# Fitting a nanobody to a DUF1844 protein

A methionine sits in a loop between helices, offering a flexible, greasy side chain amid polar neighbors. It belongs to the target, a DUF1844 domain-containing protein from Actinomycetota, possibly shown as just one domain.

Target sequence: MEGKTGEPSAEEMLEAVRSMKVADLLLSTAATLAQLGFAKLDESTRDLEQARLAIEGMKALLSSLEEAVPAEVLRDFHQVVANLQLSYAKAVE

Starting nanobody: EVQLVESGGGLVQAGGSLRLSCVASGITLRYNFMAWYRQPPGNERDWVATILFDSTRYADSVKGRFTVSRDNAKNTLYLQMNSLEPEDTATYYCWDFNFGIWGQGTLVTVSS

Modelled complex:
């Protein structure tokens, strides 16, 4: 007996995203980069090059979202970037 | 550890209702692109519903009967299923597109 148990197919994924707002996907991506950035700064699995890339990626995404999302949301995400930058600075000491 | 855990499945008569839950741990669902899928016995997995923020989308077979929602305070995704039909019998899974993670599934059986 075999069934499909892996990731959704390309067709299933395209159907799921077709009506979504690009700004929402960009915010979702920024949130993912934040979580990955903190994970790459964790002492036990540290990868500073990847942490730096996550931070830079977030900054680029947030820059593209000016006037596309509520200012309060954007401010909260910028605070997360600041926190990541502080953690990065501590890791490189 | 990152986990998605579904619950709320069970046996229900046609025309009945159930609410499924998907509780996340190790990640925050608030910003994530989430979906419900189902796998009928002996068949391939089918897309049911998608949610990102307040945007939702549904497969034609469930429109008007199923509602996906999220409670950010509880880090939980819901699927409210009304007017259930025997054809809705399946194992229901939640899926996180951002991290590529399935839950373990919860079985829904709809009897005539």
């Amino acid at each position: 007996m075999e069934g499909k148990t892996g990731e959704p197919s390309a067709e299933e994924m395209l159907e799921a995203v077709r009506s979504m707002k690009v700004a929402d996907l960009l915010l979702s991506t920024a949130a993912t980069l934040a979580q990955l950035g903190f994970a790459k700064l964790d002492e036990s699995t540290r990868d500073l090059e990847q942490a730096r890339l996550a931070i830079e990626g977030m900054k680029a995404l947030l820059s593209s979202l000016e006037e596309a999302v509520p200012a309060e949301v954007l401010r909260d995400f910028h605070q997360v970037v600041a926190n990541l930058q502080l953690s990065y600075a501590k890791a490189v000491e | 550890e990152v986990q998605l855990v579904e619950s709320g499945g069970g046996l229900v008569q046609a025309g009945g209702s159930l609410r499924l839950s998907c509780v996340a741990s190790g990640i925050t669902l608030r910003y994530n692109f989430m979906a419900w899928y189902r796998q009928p016995p002996g068949n391939e997995r089918d897309w049911v519903a998608t949610i990102l923020f307040d945007s939702t989308r549904y497969a034609d077979s469930v429109k008007g009967r199923f509602t996906v929602s999220r409670d950010n305070a509880k880090n939980t995704l819901y699927l409210q299923m009304n007017s259930l039909e025997p054809e809705d019998t399946a194992t229901y899974y939640c899926w996180d597109f951002n991290f590529g993670i399935w839950g373990q599934g919860t079985l829904v059986t709809v009897s005539s």

Every structure and binding change here is computed from modelled interfaces, and none is measured. Numbering is sequential along each chain, not by an antibody scheme. Each step mutates the parent, the best design so far.

## Step 1: R30G/F97H

Binder Arg30 in CDR1 has no steady contact, while Phe97 in CDR3 rests on target Pro8 and Met13. Does R30G/F97H improve binding?

Prediction: No, it is roughly neutral, and the parent stays. Binder Gly30 is also unengaged, and His97 keeps only target Met13. A new hydrogen bond from binder Asn98 to the target's Ser28 backbone may offset the loss.

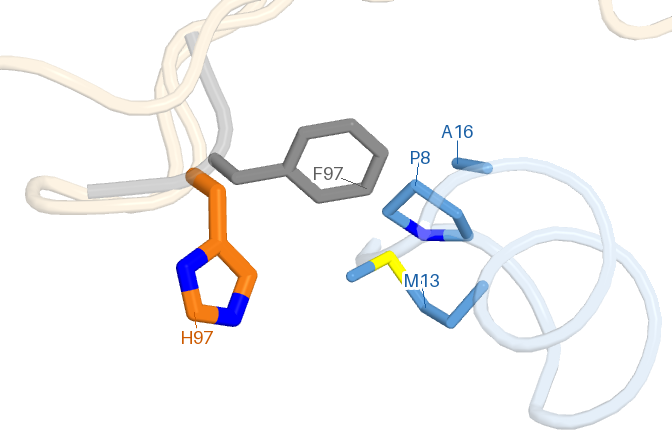
F97H beside target Pro8, Met13 and Ala16, with the old side chain gray, the new one orange and target residues blue. Each close-up shows one of several predicted models, with close polar atoms joined by dashes; only those that persist from model to model count as bonds in the text.

## Step 2: L52N

Binder Leu52 in CDR2 packs against target Met20, Asp24 and Leu25. Where does L52N land relative to the parent?

Prediction: Below it, so the mutation is dropped. No reliable binding pose emerges. Asparagine is similar in size, but its polar amide probably suits the greasy methionine and leucine poorly.

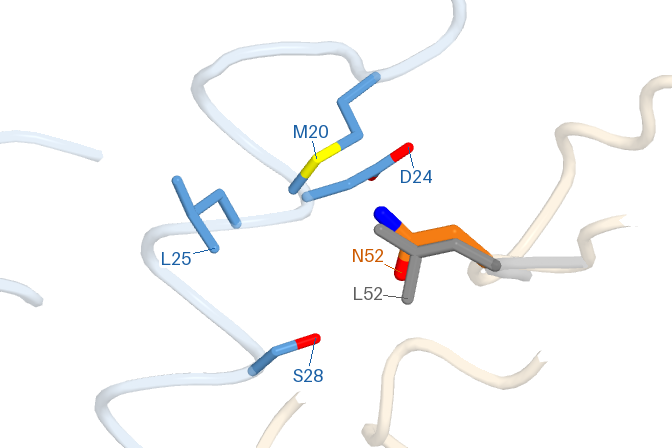
L52N with target Met20, Asp24, Leu25 and Ser28.

## Step 3: I27T/Y31E

In the binder's CDR1, Ile27 grazes target Gln35. Tyr31 lies against target Ala31 and Phe77, its backbone hydrogen-bonding to Ser28. Is I27T/Y31E a worse binder than the parent?

Prediction: Yes, and it is discarded. The complex cannot be placed with confidence. Putting a charge against a nonpolar patch is the likelier cause, though the two mutations are not separated.

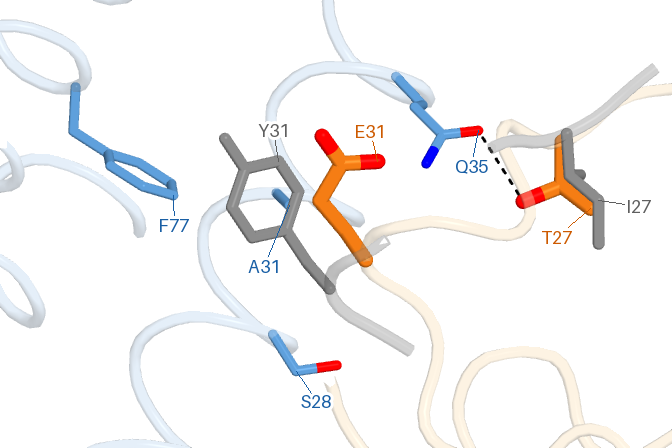
I27T/Y31E with target Ser28, Ala31, Gln35 and Phe77.

## Step 4: T50S/S55T

In the binder's CDR2, Thr50 contacts target Ala16 and Met20, and Ser55 only brushes Asp24. Does T50S/S55T improve binding?

Prediction: Yes, and it becomes the parent. Binder Ser50 keeps target Ala16, while Thr55 takes up contact with Met20. Binder Arg45 also gains a salt bridge to target Glu12. In effect a methyl group moves along the loop, perhaps improving the fit, but neither mutation can be credited alone.

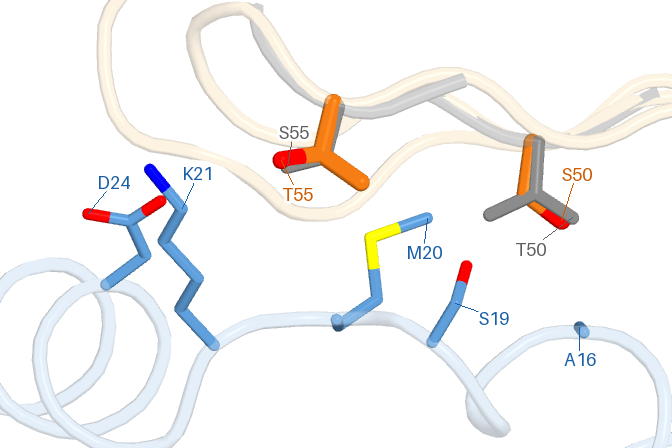
T50S/S55T with target Ala16, Ser19, Met20, Lys21 and Asp24.

## Step 5: N32A/R57N

Binder Asn32 in CDR1 skims target Ser28, Thr32 and Gln35. Binder Arg57 in CDR2 hydrogen-bonds to the target's Glu15 backbone and touches Ser19, close to the like-charged Arg18. Where does N32A/R57N land?

Prediction: Above the parent, so both mutations carry forward. Binder Ala32 just reaches target Ser28, and Asn57 packs on Ala16 and hydrogen-bonds to Ser19. The pose shifts: binder Gly26 replaces Thr28 in bonding to target Gln35, binder Trp47 gains target Pro8 and Glu12, and binder Phe33 leaves target Ala16 and Val17. Relief of charge repulsion may contribute, alongside the new seating.

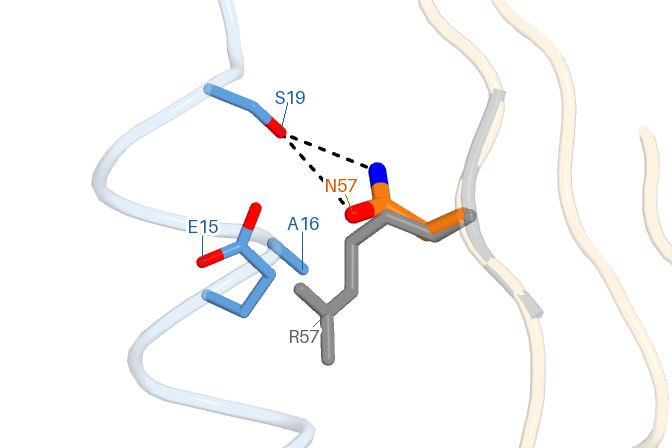
R57N with target Glu15, Ala16 and Ser19, the old binder laid onto the new pose.

## Step 6: F53G

Binder Phe53 in CDR2 leans on target Asp24 and Leu27. Is F53G worse than the parent?

Prediction: No, it is about equivalent, and the parent stays. Glycine hardly reaches target Asp24, but binder Tyr31 picks up target Leu27, possibly making up for the missing ring.

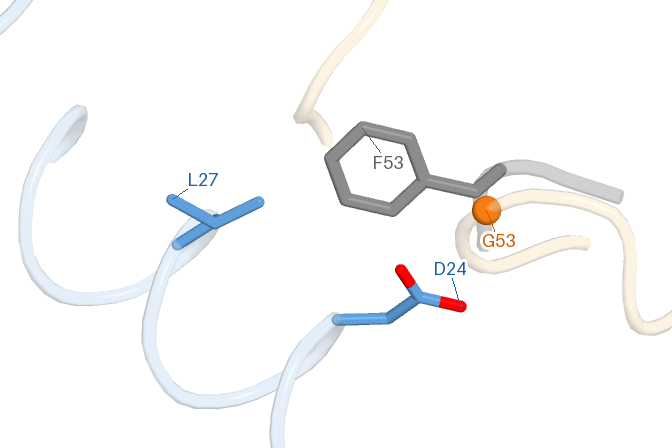
F53G with target Asp24 and Leu27.

## Step 7: F53G/F99L

Binder Phe53 still sits on target Asp24 and Leu27, and Phe99 in CDR3 covers target Thr32, Gln35 and Leu36. Does F53G/F99L improve binding?

Prediction: Yes, and this is the new parent. Binder Gly53 again grazes target Asp24, and Leu99 holds only Thr32. Binder Tyr31 trades target Ala31 and its Ser28 bond for Leu27 and Val73, while binder Phe33 gains target Leu25. Since F53G alone is neutral, F99L appears to matter, at least in this pairing. Less bulk may let CDR1 settle differently.

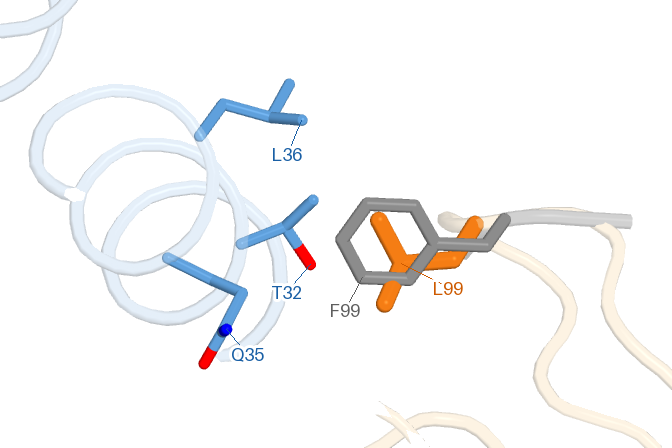
F99L with target Thr32, Gln35 and Leu36.

## Step 8: I27L

Binder Ile27 now packs against target Gln35. Where does I27L land?

Prediction: On par with the parent, which stays. Leucine touches the glutamine more lightly, suggesting that this contact tolerates a change in branching.

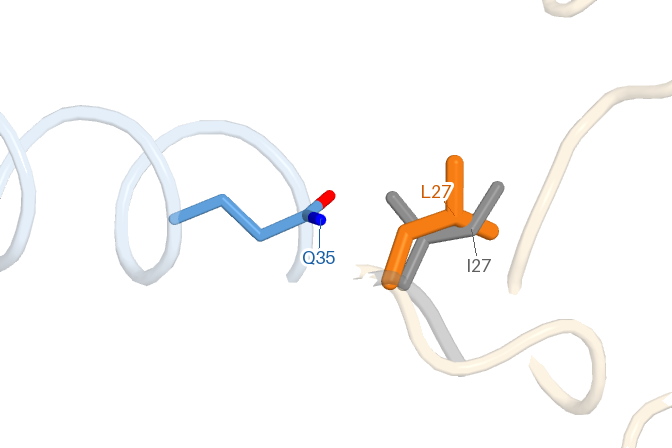
I27L with target Gln35.

## Step 9: T55L/L99Y

Binder Thr55 now rests on target Ser19 and hydrogen-bonds to its backbone, while binder Leu99 contacts target Thr32. Is T55L/L99Y worse than the parent?

Prediction: Yes, far worse, and it is rejected. No dependable pose is found. Leucine lacks threonine's hydroxyl and tyrosine restores bulk at position 99, so either could be responsible.

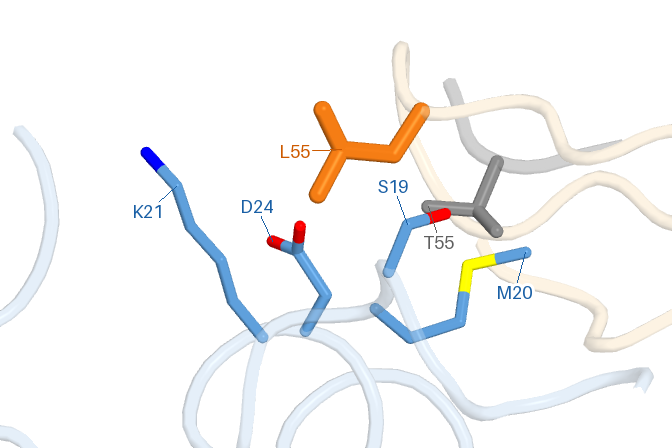
T55L with target Ser19, Met20, Lys21 and Asp24.

## Step 10: G26S/L99I

The backbone of binder Gly26 in CDR1 hydrogen-bonds to target Gln35, and binder Leu99 sits on target Thr32. Does G26S/L99I improve binding?

Prediction: No, it makes binding worse and is dropped. Both new residues make only glancing contact with those partners. Binder Asp60 moves clear of the like-charged target Glu11, evidently without compensating. Isoleucine branches nearer the backbone, which may spoil the packing.

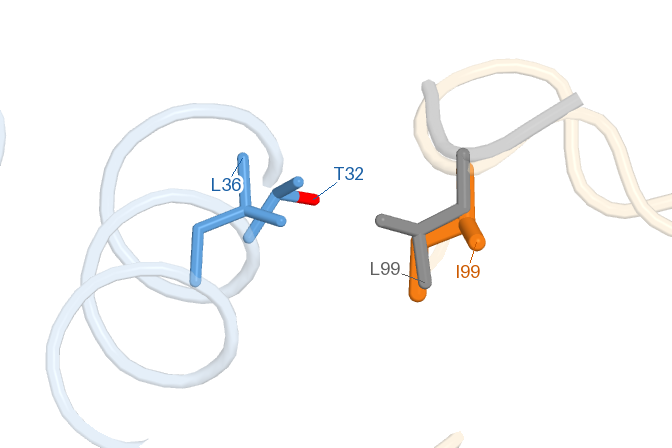
L99I with target Thr32 and Leu36.

## Step 11: F33L/L52D

Binder Phe33 in CDR1 and Leu52 both press on target Met20 and Leu25, and Leu52 also meets Asp24. Where does F33L/L52D land?

Prediction: Far below the parent, which stays. The binder has no convincing pose. Aspartate would bring negative charge beside target Asp24 and the nonpolar patch, while losing the ring may further thin the packing.

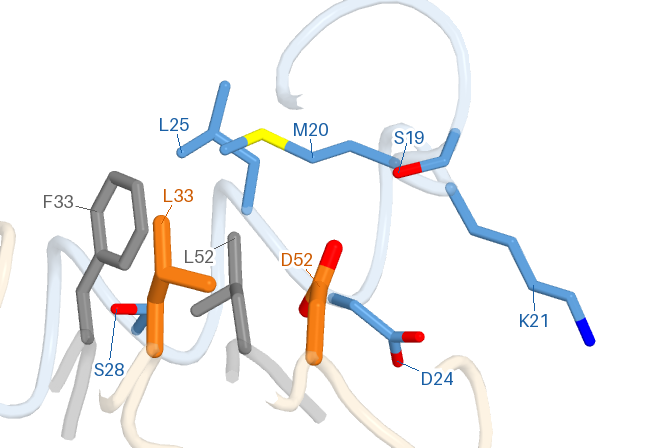
F33L/L52D with target Ser19, Met20, Lys21, Asp24, Leu25 and Ser28.

## Step 12: F33N/L52P

The same binder pair, Phe33 and Leu52, covers target Met20 and Leu25 in the parent. Is F33N/L52P worse?

Prediction: Yes, by a wide margin, and it is discarded. The pose is again uncertain. Asparagine removes hydrophobic surface, and proline may distort CDR2, but their effects cannot be told apart.

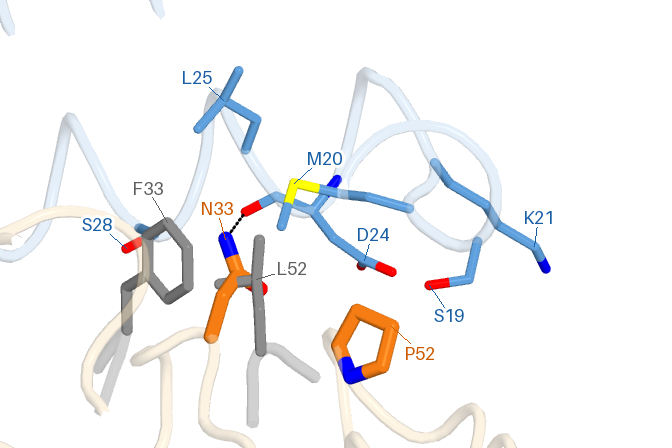
F33N/L52P with target Ser19, Met20, Lys21, Asp24, Leu25 and Ser28.

## Step 13: T55W

Binder Thr55 touches target Ser19 and bonds to its backbone. Does T55W improve binding?

Prediction: No, binding worsens, so threonine stays. Tryptophan spreads over target Ala16, Ser19 and Met20 and hydrogen-bonds to Ser19. However, binder Asn57 loses target Ala16 and Ser19, bonding instead to the Glu12 backbone. The large ring seems to displace a useful neighbor.

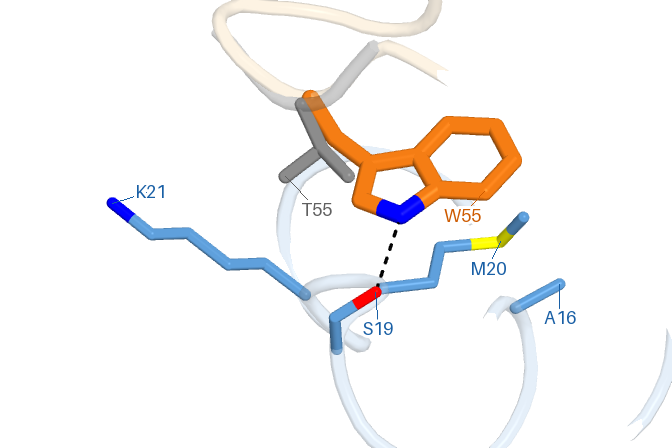
T55W with target Ala16, Ser19, Met20 and Lys21.

## Step 14: F97H

Binder Phe97 no longer has a steady target contact in this parent. Where does F97H land?

Prediction: Above the parent, and it is kept. Histidine has no lasting contact either, so the contacts do not explain the gain. In step 1 it came with R30G on a different parent and was neutral, so context may matter.

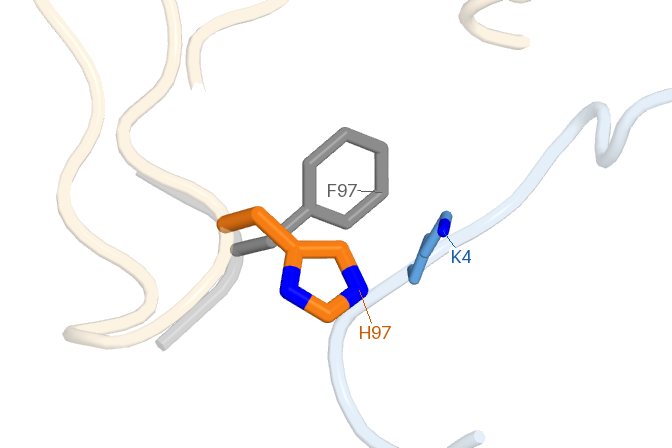
F97H with target Lys4.

## Step 15: L52Q/Y58R

In the binder's CDR2, Leu52 packs against target Asp24 and Leu25, and Tyr58 brushes Glu12. Is L52Q/Y58R worse than the parent?

Prediction: Yes, much worse, and it is rejected. Binder Gln52 contacts target Met20, Asp24 and Leu25 and hydrogen-bonds to Ser28, while Arg58 finds no steady partner. Meanwhile binder Tyr31 loses target Leu27, Phe33 loses Leu25, and Asn98 loses its bond to the Ser28 backbone. A polar group at 52 may unsettle the surrounding packing, though Y58R could share the blame.

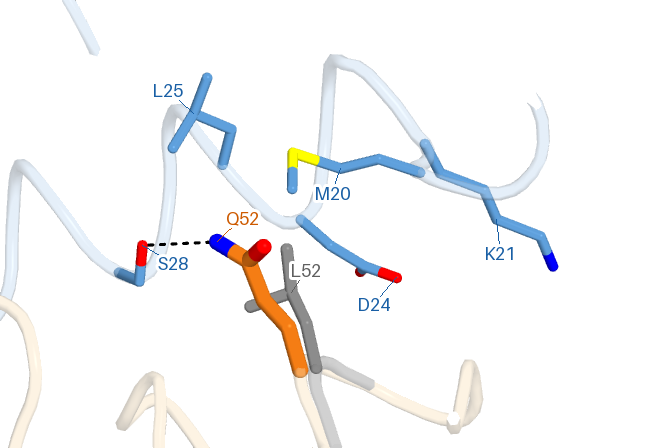
L52Q with target Met20, Lys21, Asp24, Leu25 and Ser28.

## Step 16: G26Y/Y31I

Binder Gly26 bonds through its backbone to target Gln35, and binder Tyr31 lies on target Leu27, Val73 and Phe77. Does G26Y/Y31I improve binding?

Prediction: No, it makes binding far worse, and the parent stays. Binder Tyr26 packs on target Gln35 without the hydrogen bond, and Ile31 swaps Val73 for Ala31. Losing the bond or the aromatic ring at 31 may outweigh a new salt bridge from binder Arg30 to target Asp76.

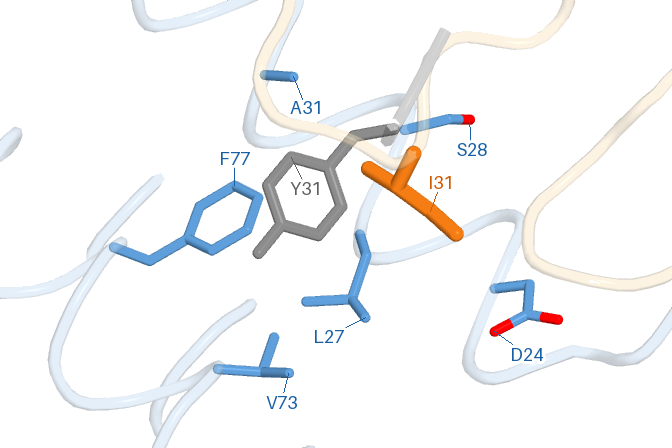
Y31I with target Asp24, Leu27, Ser28, Ala31, Val73 and Phe77.

## Step 17: N57F

Binder Asn57 rests on target Ala16 and hydrogen-bonds to Ser19. Where does N57F land?

Prediction: Far below the parent, so asparagine stays. Phenylalanine packs on target Ala16 and Met20, and binder Leu52 regains Met20. The ring cannot hydrogen-bond to target Ser19, and extra packing apparently cannot substitute.

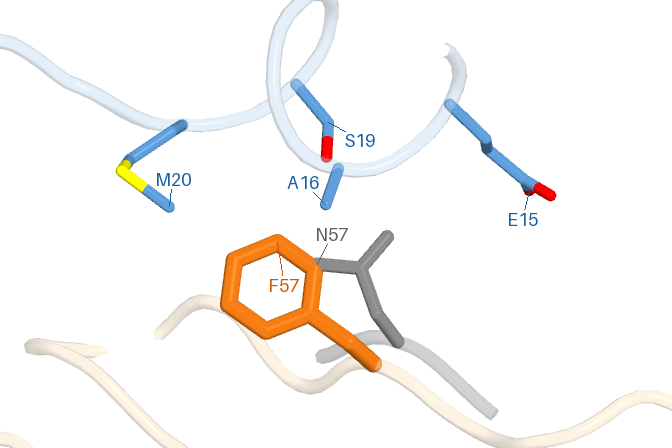
N57F with target Glu15, Ala16, Ser19 and Met20.

## Step 18: G26S

Binder Gly26 offers its backbone to target Gln35. Is G26S worse than the parent?

Prediction: No, it is about equivalent, and the parent stays. Serine preserves the hydrogen bond, and binder Val2 gains contact with target Gln35. This points to L99I as the likelier problem in step 10, although the parents differ.

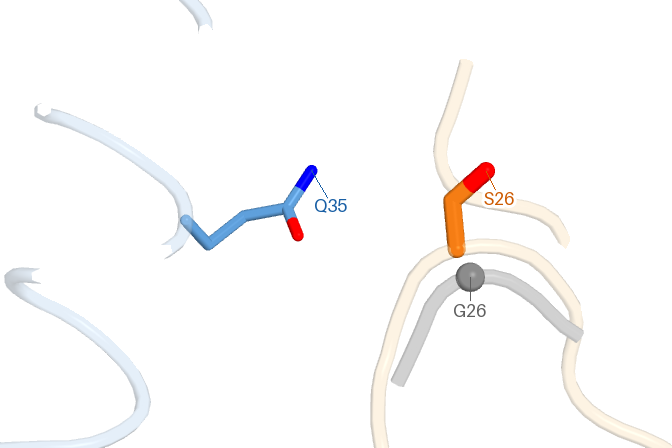
G26S with target Gln35.

## The resulting design

The best design comes from step 14 and carries N32A/T50S/F53G/S55T/R57N/F97H/F99L. It is predicted to bind far better than the start, with a confidently modelled interface.

Final sequence: EVQLVESGGGLVQAGGSLRLSCVASGITLRYAFMAWYRQPPGNERDWVASILGDTTNYADSVKGRFTVSRDNAKNTLYLQMNSLEPEDTATYYCWDHNLGIWGQGTLVTVSS

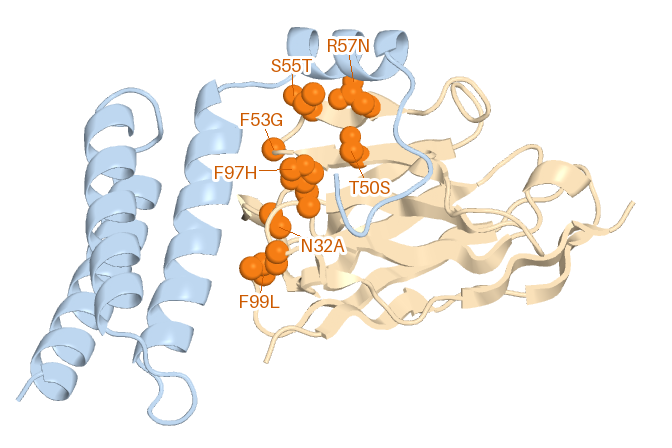
The final complex, target pale blue and binder pale orange, with side chains that differ from the start as orange spheres.

## What this target wants

The predictions favor hydrophobic cover on two target patches: binder Phe33 and Leu52 around Met20 and Leu25, and binder Tyr31 on Leu27, Val73 and Phe77. Every variant replacing one of these three fares worse, though only L52N is tested alone.

Around those patches, they favor compact polar residues: binder Thr55 and Asn57 at target Ser19, and binder Asn98, never mutated, bonding to target Ser28 and Thr32. Glycine or serine at binder position 26 can keep the backbone bond to target Gln35, and leucine looks the best fit tried at 99, against target Thr32. From the binder's framework, Trp47 holds target Gly6, Pro8 and Glu12, and Lys63 pairs with Glu15, although binder Asp60 remains close to the target's glutamates.

The predictions argue against polar or charged groups on the hydrophobic patches, and against large rings at binder positions 55 and 57. Added contacts tend not to pay when they cost a neighbor's packing or an existing hydrogen bond.